The target is a type II toxin-antitoxin system HigB family toxin from Bradyrhizobium sp.

Target sequence: MVVIGTDIVERFFAERAGHRGIDAARAQYRAWLAIAEASEWRTPQDVKRSHPKASILKGGRVVFNIKANDYRLIALVQYRDGVLMIRFFGDHDDYDKVDAETV

Starting binder sequence: SDEDDEDEDAEELVADFREDAETIKEFIESKKSSSKSNSKENKKAFKLLRSAAEEMKEMLEEIPGSGEASEEVKEVAEEFEDAIDFLESQ

Co-folded model of the target and the binder:
Amino acid sequence: MVVIGTDIVERFFAERAGHRGIDAARAQYRAWLAIAEASEWRTPQDVKRSHPKASILKGGRVVFNIKANDYRLIALVQYRDGVLMIRFFGDHDDYDKVDAETV
Amino acid sequence: SDEDDEDEDAEELVADFREDAETIKEFIESKKSSSKSNSKENKKAFKLLRSAAEEMKEMLEEIPGSGEASEEVKEVAEEFEDAIDFLESQ
């Protein structure tokens, strides 16, 4: 996939540099990003095969878990074009404040 | 507090890294079954994934533990090392 919007995630980590657990979360995000860039997800089932705990939502949205349940990454996936747009990254409290289907 | 609290925290972190190791393993197995896994895009991503896996393995190996916790760390670190070795060969 071509991944767009990585600056959202990098800014999140930069603002929290030195916080406990941030280095582990960043390493796991980088693994997620590498897998996404090397994947050809053509359908929601391809995403679920790669990431069984991912949530498939309406409007082409997918929610990924980073560092177990600590963080949520919301992507808009354009399966036909092979593009993944990162729309949101935050903890579960931040996630509860957004509409994952339209963010 | 006692040693059980420290072991529980370490066990949670090791379980978290085990999930990552399993995700990487499943990705690698998917690429082994694909006949077109060697694009330029894949090679770039494999370098990034290897770097992330190495970092996670180092963090995992720094987790203090004894008995079963130490054995789990060794098992998960071996899973990361197997993944790193495959990614290096691509």
């Amino acid at each position: 996939m071509v991944v767009i919007g990585t600056d959202i995630v990098e800014r999140f980590f930069a603002e929290r540099a030195g916080h406990r657990g941030i280095d582990a979360a960043r390493a796991q995000y980088r693994a997620w990003l590498a897998i996404a860039e090397a994947s050809e997800w053509r359908t929601p089932q391809d995403v679920k095969r790669s990431h069984p705990k991912a949530s498939i939502l309406k409007g082409g949205r997918v929610v990924f878990n980073i560092k177990a349940n600590d963080y949520r990454l919301i992507a808009l996936v354009q399966y036909r074009d092979g593009v993944l747009m990162i729309r949101f990254f935050g903890d579960h409290d931040d996630y509860d404040k957004v509409d994952a289907e339209t963010v | 507090s006692d040693e059980d609290d420290e072991d529980e925290d370490a066990e949670e972190l090791v379980a978290d890294f085990r999930e990552d190791a399993e995700t990487i393993k499943e990705f690698i197995e998917s690429k082994k079954s694909s006949s077109k896994s060697n694009s330029k895009e894949n090679k770039k991503a494999f370098k990034l994934l290897r770097s992330a896996a190495e970092e996670m393995k180092e963090m995992l190996e720094e987790i203090p533990g004894s008995g079963e916790a130490s054995e789990e760390v060794k098992e998960v670190a071996e899973e990361f090392e197997d993944a790193i070795d495959f990614l290096e060969s691509q």

All structures and effects on binding described here are computer predictions, not measurements.

What happens if the binder's Ser30, in its first helix and without a steady target contact, is mutated to Ile? The prediction is severely damaging: the candidate has no reliable placement on the target. That leaves no contacts from which to read a cause, and the starting design remains the baseline.

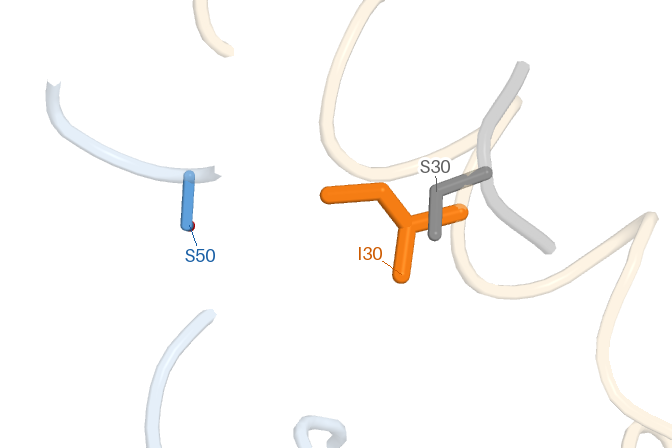
Ser30 to Ile overlaid on the starting pose near target Ser50, with the old side chain gray, the new one orange and target residues blue. These views use one predicted model apiece and draw its polar contacts as dashes; some don't hold up in repeat predictions, and the text doesn't count them.

What about two mutations together in the first helix, Thr23 to Ile and Glu26 to Asn? Thr23 rests against the target's His51, while Glu26 has no lasting partner. The pair is predicted to be advantageous and becomes the baseline. Ile23 still meets His51, and Asn26 remains unengaged. A more hydrophobic side chain may suit the histidine ring, but the two mutations cannot be credited separately.

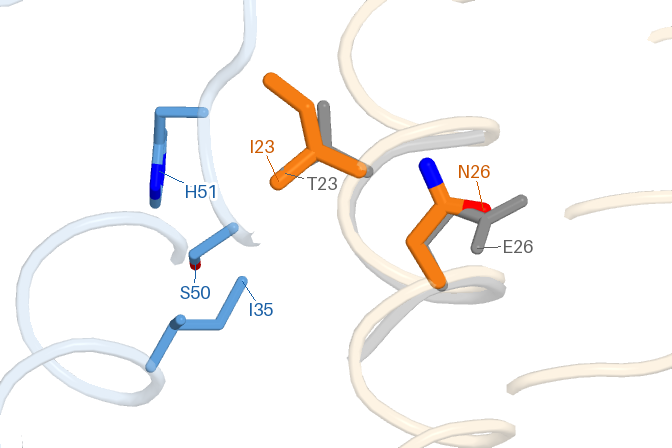
Thr23 to Ile and Glu26 to Asn, with target Ile35, Ser50 and His51.

How does the binder respond to Phe17 to Ile, where the first-helix ring only grazes the target's Ala24? The mutation is predicted to be very damaging. Ile17 brushes the target's Ala68 and the binder shifts. Its Leu48 reaches target Ala34, but its Ala45, Ser51 and Ala52 lose contacts with target Ala38 and Arg30. Perhaps the ring supports the binder's own helix packing, which would explain such distant effects.

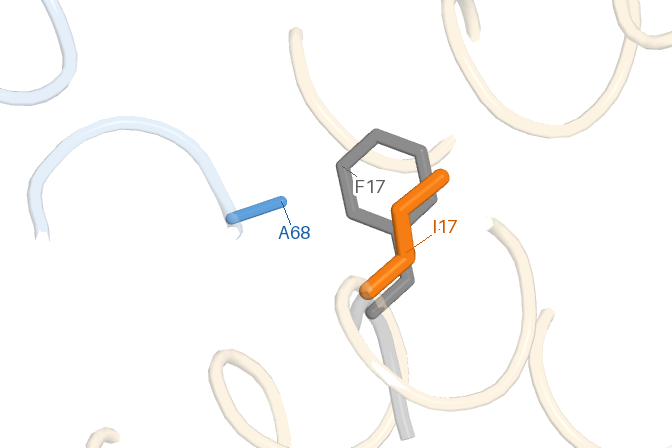
Phe17 to Ile and target Ala68, with the earlier binder overlaid on the candidate's pose.

What comes of Ala45 to Ile in the second helix, where the alanine's methyl group lies against the target's Ala38? Heavy damage is predicted, even though Ile45 touches target Ala34 and Glu37 as well as Ala38. A branched side chain probably crowds a place where the helices approach closely, so touching more residues need not mean fitting better.

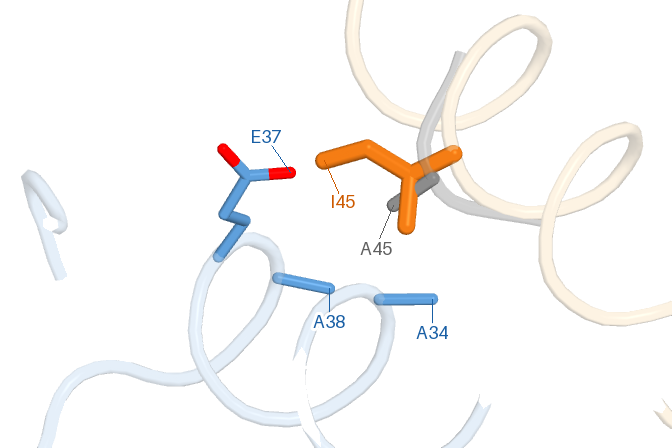
Ala45 to Ile, with target Ala34, Glu37 and Ala38.

Now take Glu19 in the first helix, which lies along the target's Lys53 and forms a salt bridge with it: what does Glu19 to Met do? It is predicted to be strongly damaging. Met19 packs against target Pro52 and Lys53, but the salt bridge is gone and the binder moves, trading several contacts for others. Nonpolar packing apparently cannot replace the charge pairing.

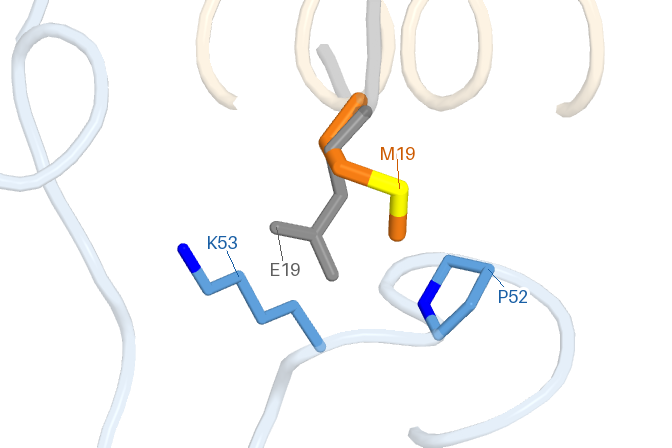
Glu19 to Met and target Pro52 and Lys53, with the earlier binder overlaid on the candidate's pose.

Suppose the mutation is Ala52 to Val, at a second-helix residue nestled against the target's Arg30 and Ala31. What then? This candidate is predicted to suffer badly. Val52 keeps both neighbors and adds target Ala27, and the binder's Leu48 meets target Ala34, but its Ser51 loses a hydrogen bond to Arg30. Even two extra methyl groups seem too much for this tight spot, and valine is also less comfortable in a helix.

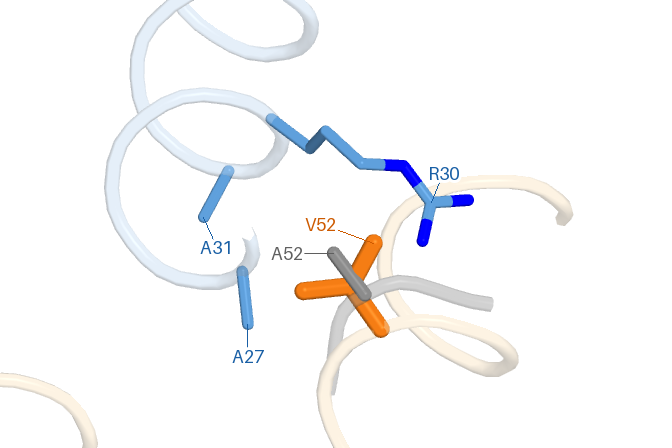
Ala52 to Val, with target Ala27, Arg30 and Ala31.

Where does Asp20 to His lead, given that this first-helix aspartate both packs against the target's Gln28 and hydrogen-bonds to it? The model finds it damaging. His20 gives up both interactions and merely skims target Ala31, while the binder's Met59 loses target Ala27. The ring probably cannot put a polar atom where the short aspartate does.

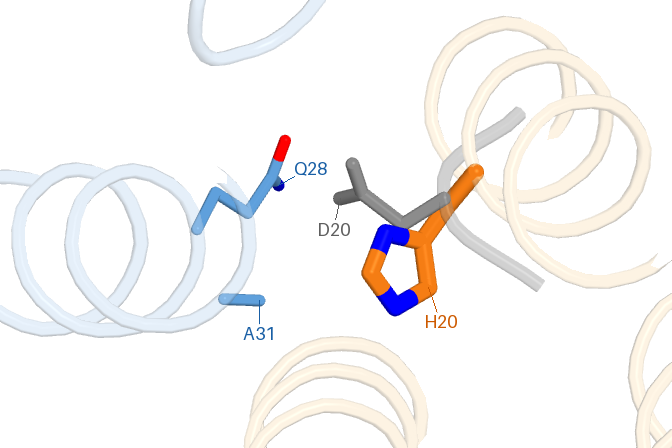
Asp20 to His, with target Gln28 and Ala31.

And Asp20 to Asn, at the same contact with the target's Gln28? This mutation is predicted to be advantageous, and it joins the baseline. Asn20 retains the packing and the hydrogen bond. Met59 again loses target Ala27, so that loss is unlikely to explain the histidine result. Asparagine keeps aspartate's shape, and a neutral amide may be easier than a charge to tuck against glutamine.

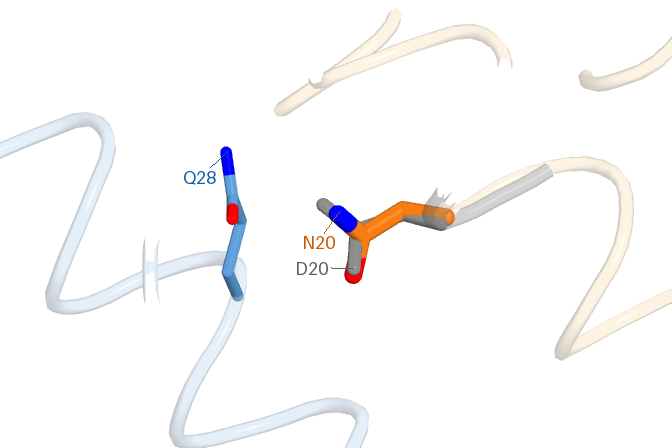
Asp20 to Asn, with target Gln28.

What does a charge reversal, Glu41 to Lys, do at a second-helix position with no regular target partner? It is predicted to be tolerated, with no real gain, so the baseline stands. Lys41 makes only glancing contact with the target's Met1, Val2 and Glu37, presumably too loose for its charge to matter.

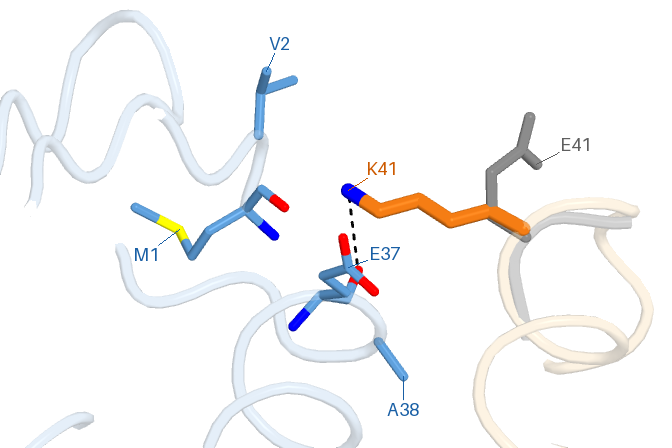
Glu41 to Lys, with target Met1, Val2, Glu37 and Ala38.

How about Met56 to Val, where the second-helix methionine lies across the target's Ala27 and Gln28? The predicted effect is severely damaging. Val56 hardly reaches Gln28 and the binder repositions. Its Glu19 loses the salt bridge to target Lys53, and its Glu12 ends up near the like-charged target Asp70. Methionine's length seems necessary to span this gap.

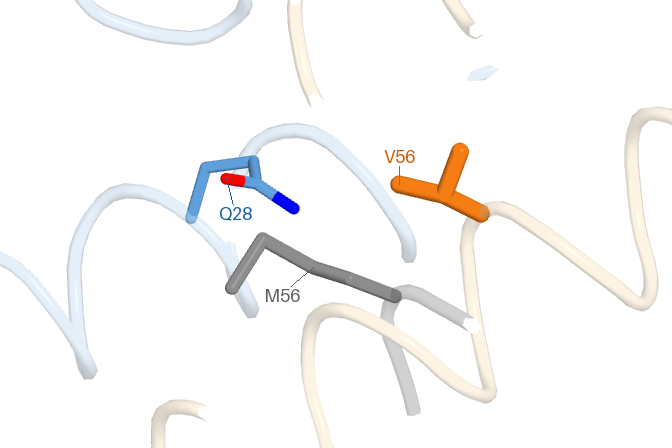
Met56 to Val and target Gln28, with the earlier binder overlaid on the candidate's pose.

Leu49 in the second helix fills a hydrophobic patch formed by the target's Ala31, Ala34 and Ile35. How does Leu49 to Phe fare? It is predicted to be highly damaging. Phe49 keeps Ala31 and Ile35 but loses Ala34, and the shifted binder forfeits contacts with target Arg30 while picking up a few elsewhere. The rigid ring is probably the wrong shape for a patch that leucine fits.

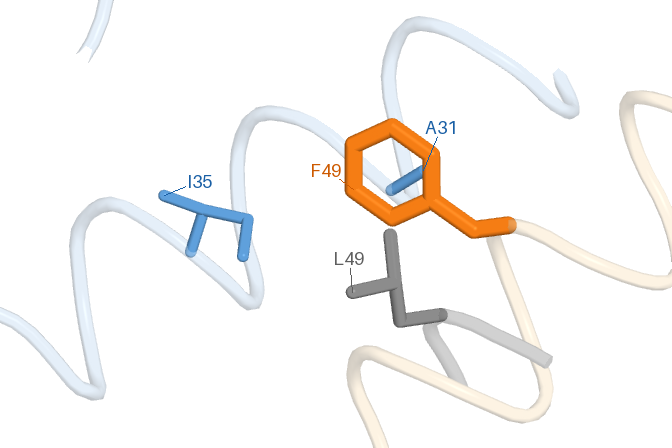
Leu49 to Phe and target Ala31 and Ile35, with the earlier binder overlaid on the candidate's pose.

Does the branching of the side chain against the target's His51 matter, as in Ile23 to Leu? The swap is predicted to be tolerated, and Ile stays. Leu23 meets the same histidine, and a new salt bridge between binder Asp16 and target Lys67 brings no net benefit. Either aliphatic shape seems to serve.

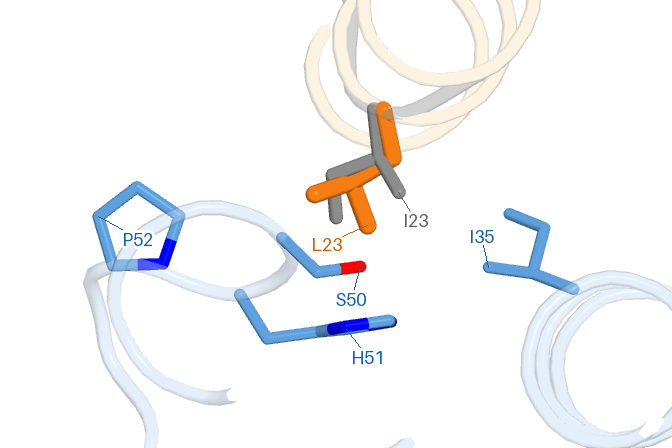
Ile23 to Leu, with target Ile35, Ser50, His51 and Pro52.

What follows from Glu19 to Arg, back at the salt bridge with the target's Lys53? The model predicts a very damaging result. Arg19 puts a positive charge beside the lysine, and the binder's Met59 regaining target Ala27 does not compensate. Methionine and arginine both remove the negative charge, which points to that charge as the requirement.

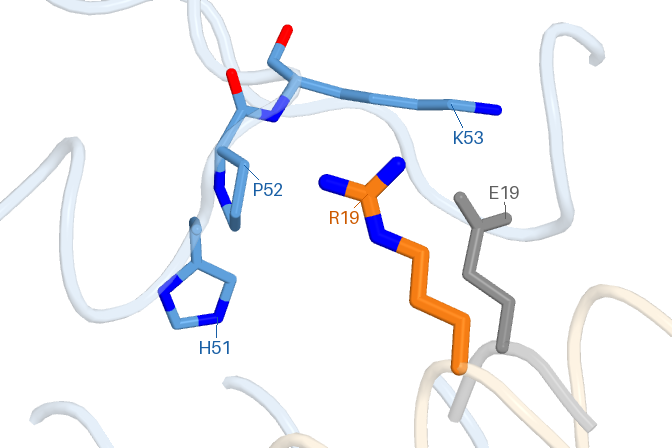
Glu19 to Arg, with target His51, Pro52 and Lys53.

Asp16, in the first helix, leans on the target's Lys67 and Ala68 and hydrogen-bonds to the Ala68 backbone. What is the effect of Asp16 to Ser? It is predicted to be advantageous and is carried into the baseline. Ser16 lets go of Ala68, stays against Lys67 and hydrogen-bonds to target Gln28. A small hydroxyl may fit better between the target's loop and helix, giving Gln28 a neutral partner alongside Asn20.

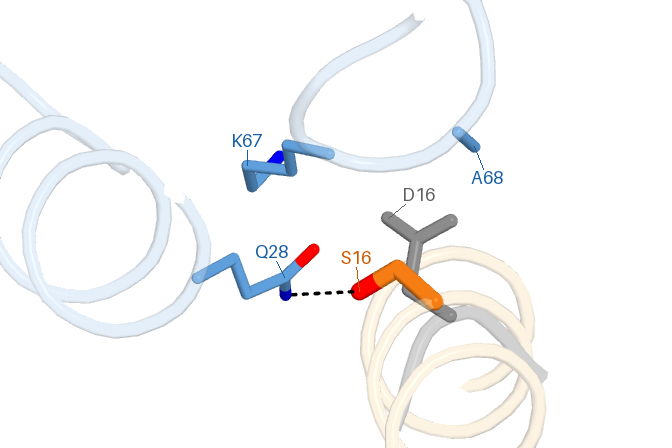
Asp16 to Ser, with target Gln28, Lys67 and Ala68.

What if Leu48, which now rests on the target's Ala34 from the second helix, is shortened by the mutation Leu48 to Val? The prediction is that it is tolerated, leaving the baseline as it is. Val48 still reaches Ala34, and the binder's Ser16 adds a contact with target Ala68. This position seems less particular about shape than its neighbor Leu49.

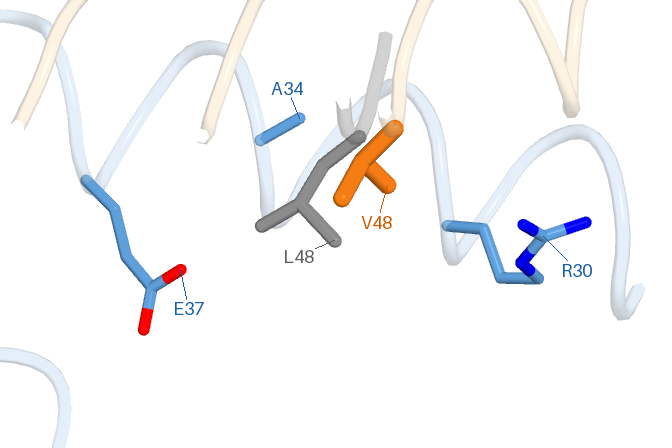
Leu48 to Val, with target Arg30, Ala34 and Glu37.

How does Ser30 to Ile behave on the present baseline, where the serine still has no steady target contact? This time it is predicted to be tolerated, though without a gain, and it is not kept. Ile30 packs against the target's Arg49. The intervening mutations may have steadied the complex, so the earlier result should not be read as a general rule against isoleucine here.

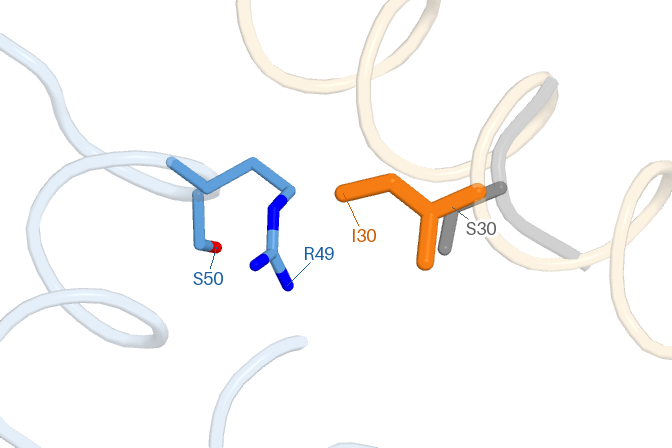
Ser30 to Ile, with target Arg49 and Ser50.

And Glu41 to Lys on this baseline, with the glutamate still unengaged? Predicted binding is essentially unchanged, and Glu41 is retained. Lys41 now hydrogen-bonds to the backbone of the target's Glu37, but an exposed bond at the rim probably offers little over one to water.

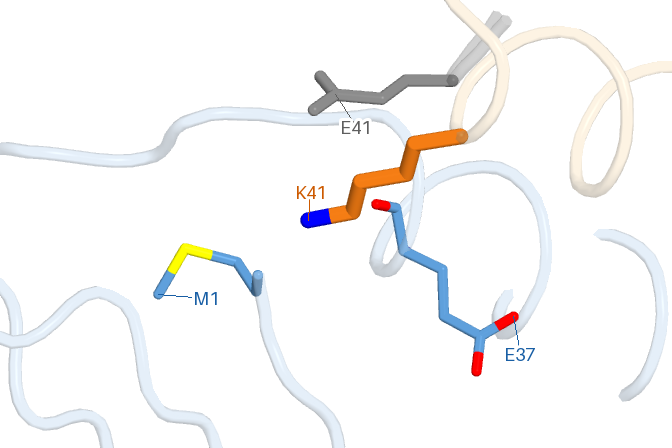
Glu41 to Lys, with target Met1 and Glu37.

What does Ser51 to Glu do, where the second-helix serine hydrogen-bonds to the target's Arg30? It is predicted to be tolerated, and the baseline holds. Glu51 forms a salt bridge with Arg30 instead. The binder's Glu55 already pairs with that arginine, so another acid may have little to add.

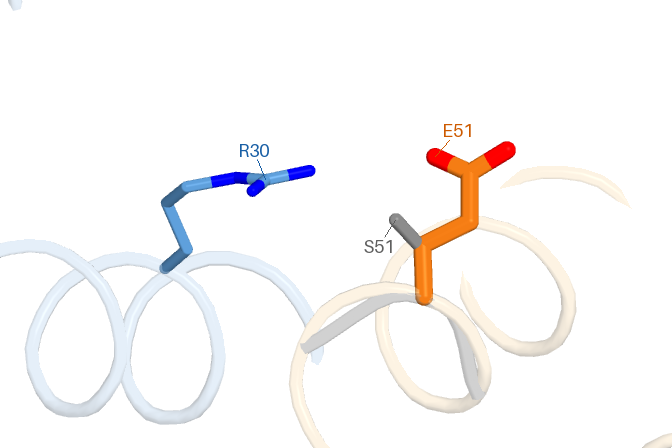
Ser51 to Glu, with target Arg30.

The best design therefore carries Asp16 to Ser, Asp20 to Asn, Thr23 to Ile and Glu26 to Asn. It is predicted to bind far better than the starting design, with a confidently modelled interface.

Final binder sequence: SDEDDEDEDAEELVASFRENAEIIKNFIESKKSSSKSNSKENKKAFKLLRSAAEEMKEMLEEIPGSGEASEEVKEVAEEFEDAIDFLESQ

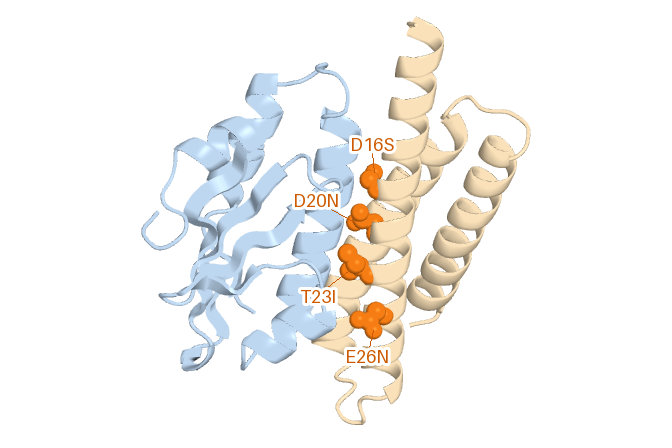
The final complex, with the target pale blue, the binder pale orange and the side chains that differ from the start as orange spheres.

So what does this target want from a binder? The predictions favor a close fit along its alanine-rich helix, from Ala24 to Ala38. On the binder's second helix, that means small alanines at 45 and 52, leucine at 49 and a long methionine at 56. Binder Phe27, Lys31 and Met59 also cover this helix, though no candidate varies them.

Around that core, the predictions favor compact, neutral hydrogen-bonding residues facing the target's Gln28, namely Ser16 and Asn20, and an acid at binder position 19 for target Lys53. Ile or Leu at 23 suits target His51. Target Arg30 pairs with binder Glu55 and accepts either Ser or Glu at 51, while target Arg20 pairs with binder Asp9. Binder positions 41 and 48 allow some freedom.

The changes to avoid, by these predictions, are added bulk at binder positions 45, 49 and 52, a ring at 20, a shorter side chain at 56 and loss of the negative charge at 19. Phe17 is also worth keeping, however little of the target it touches.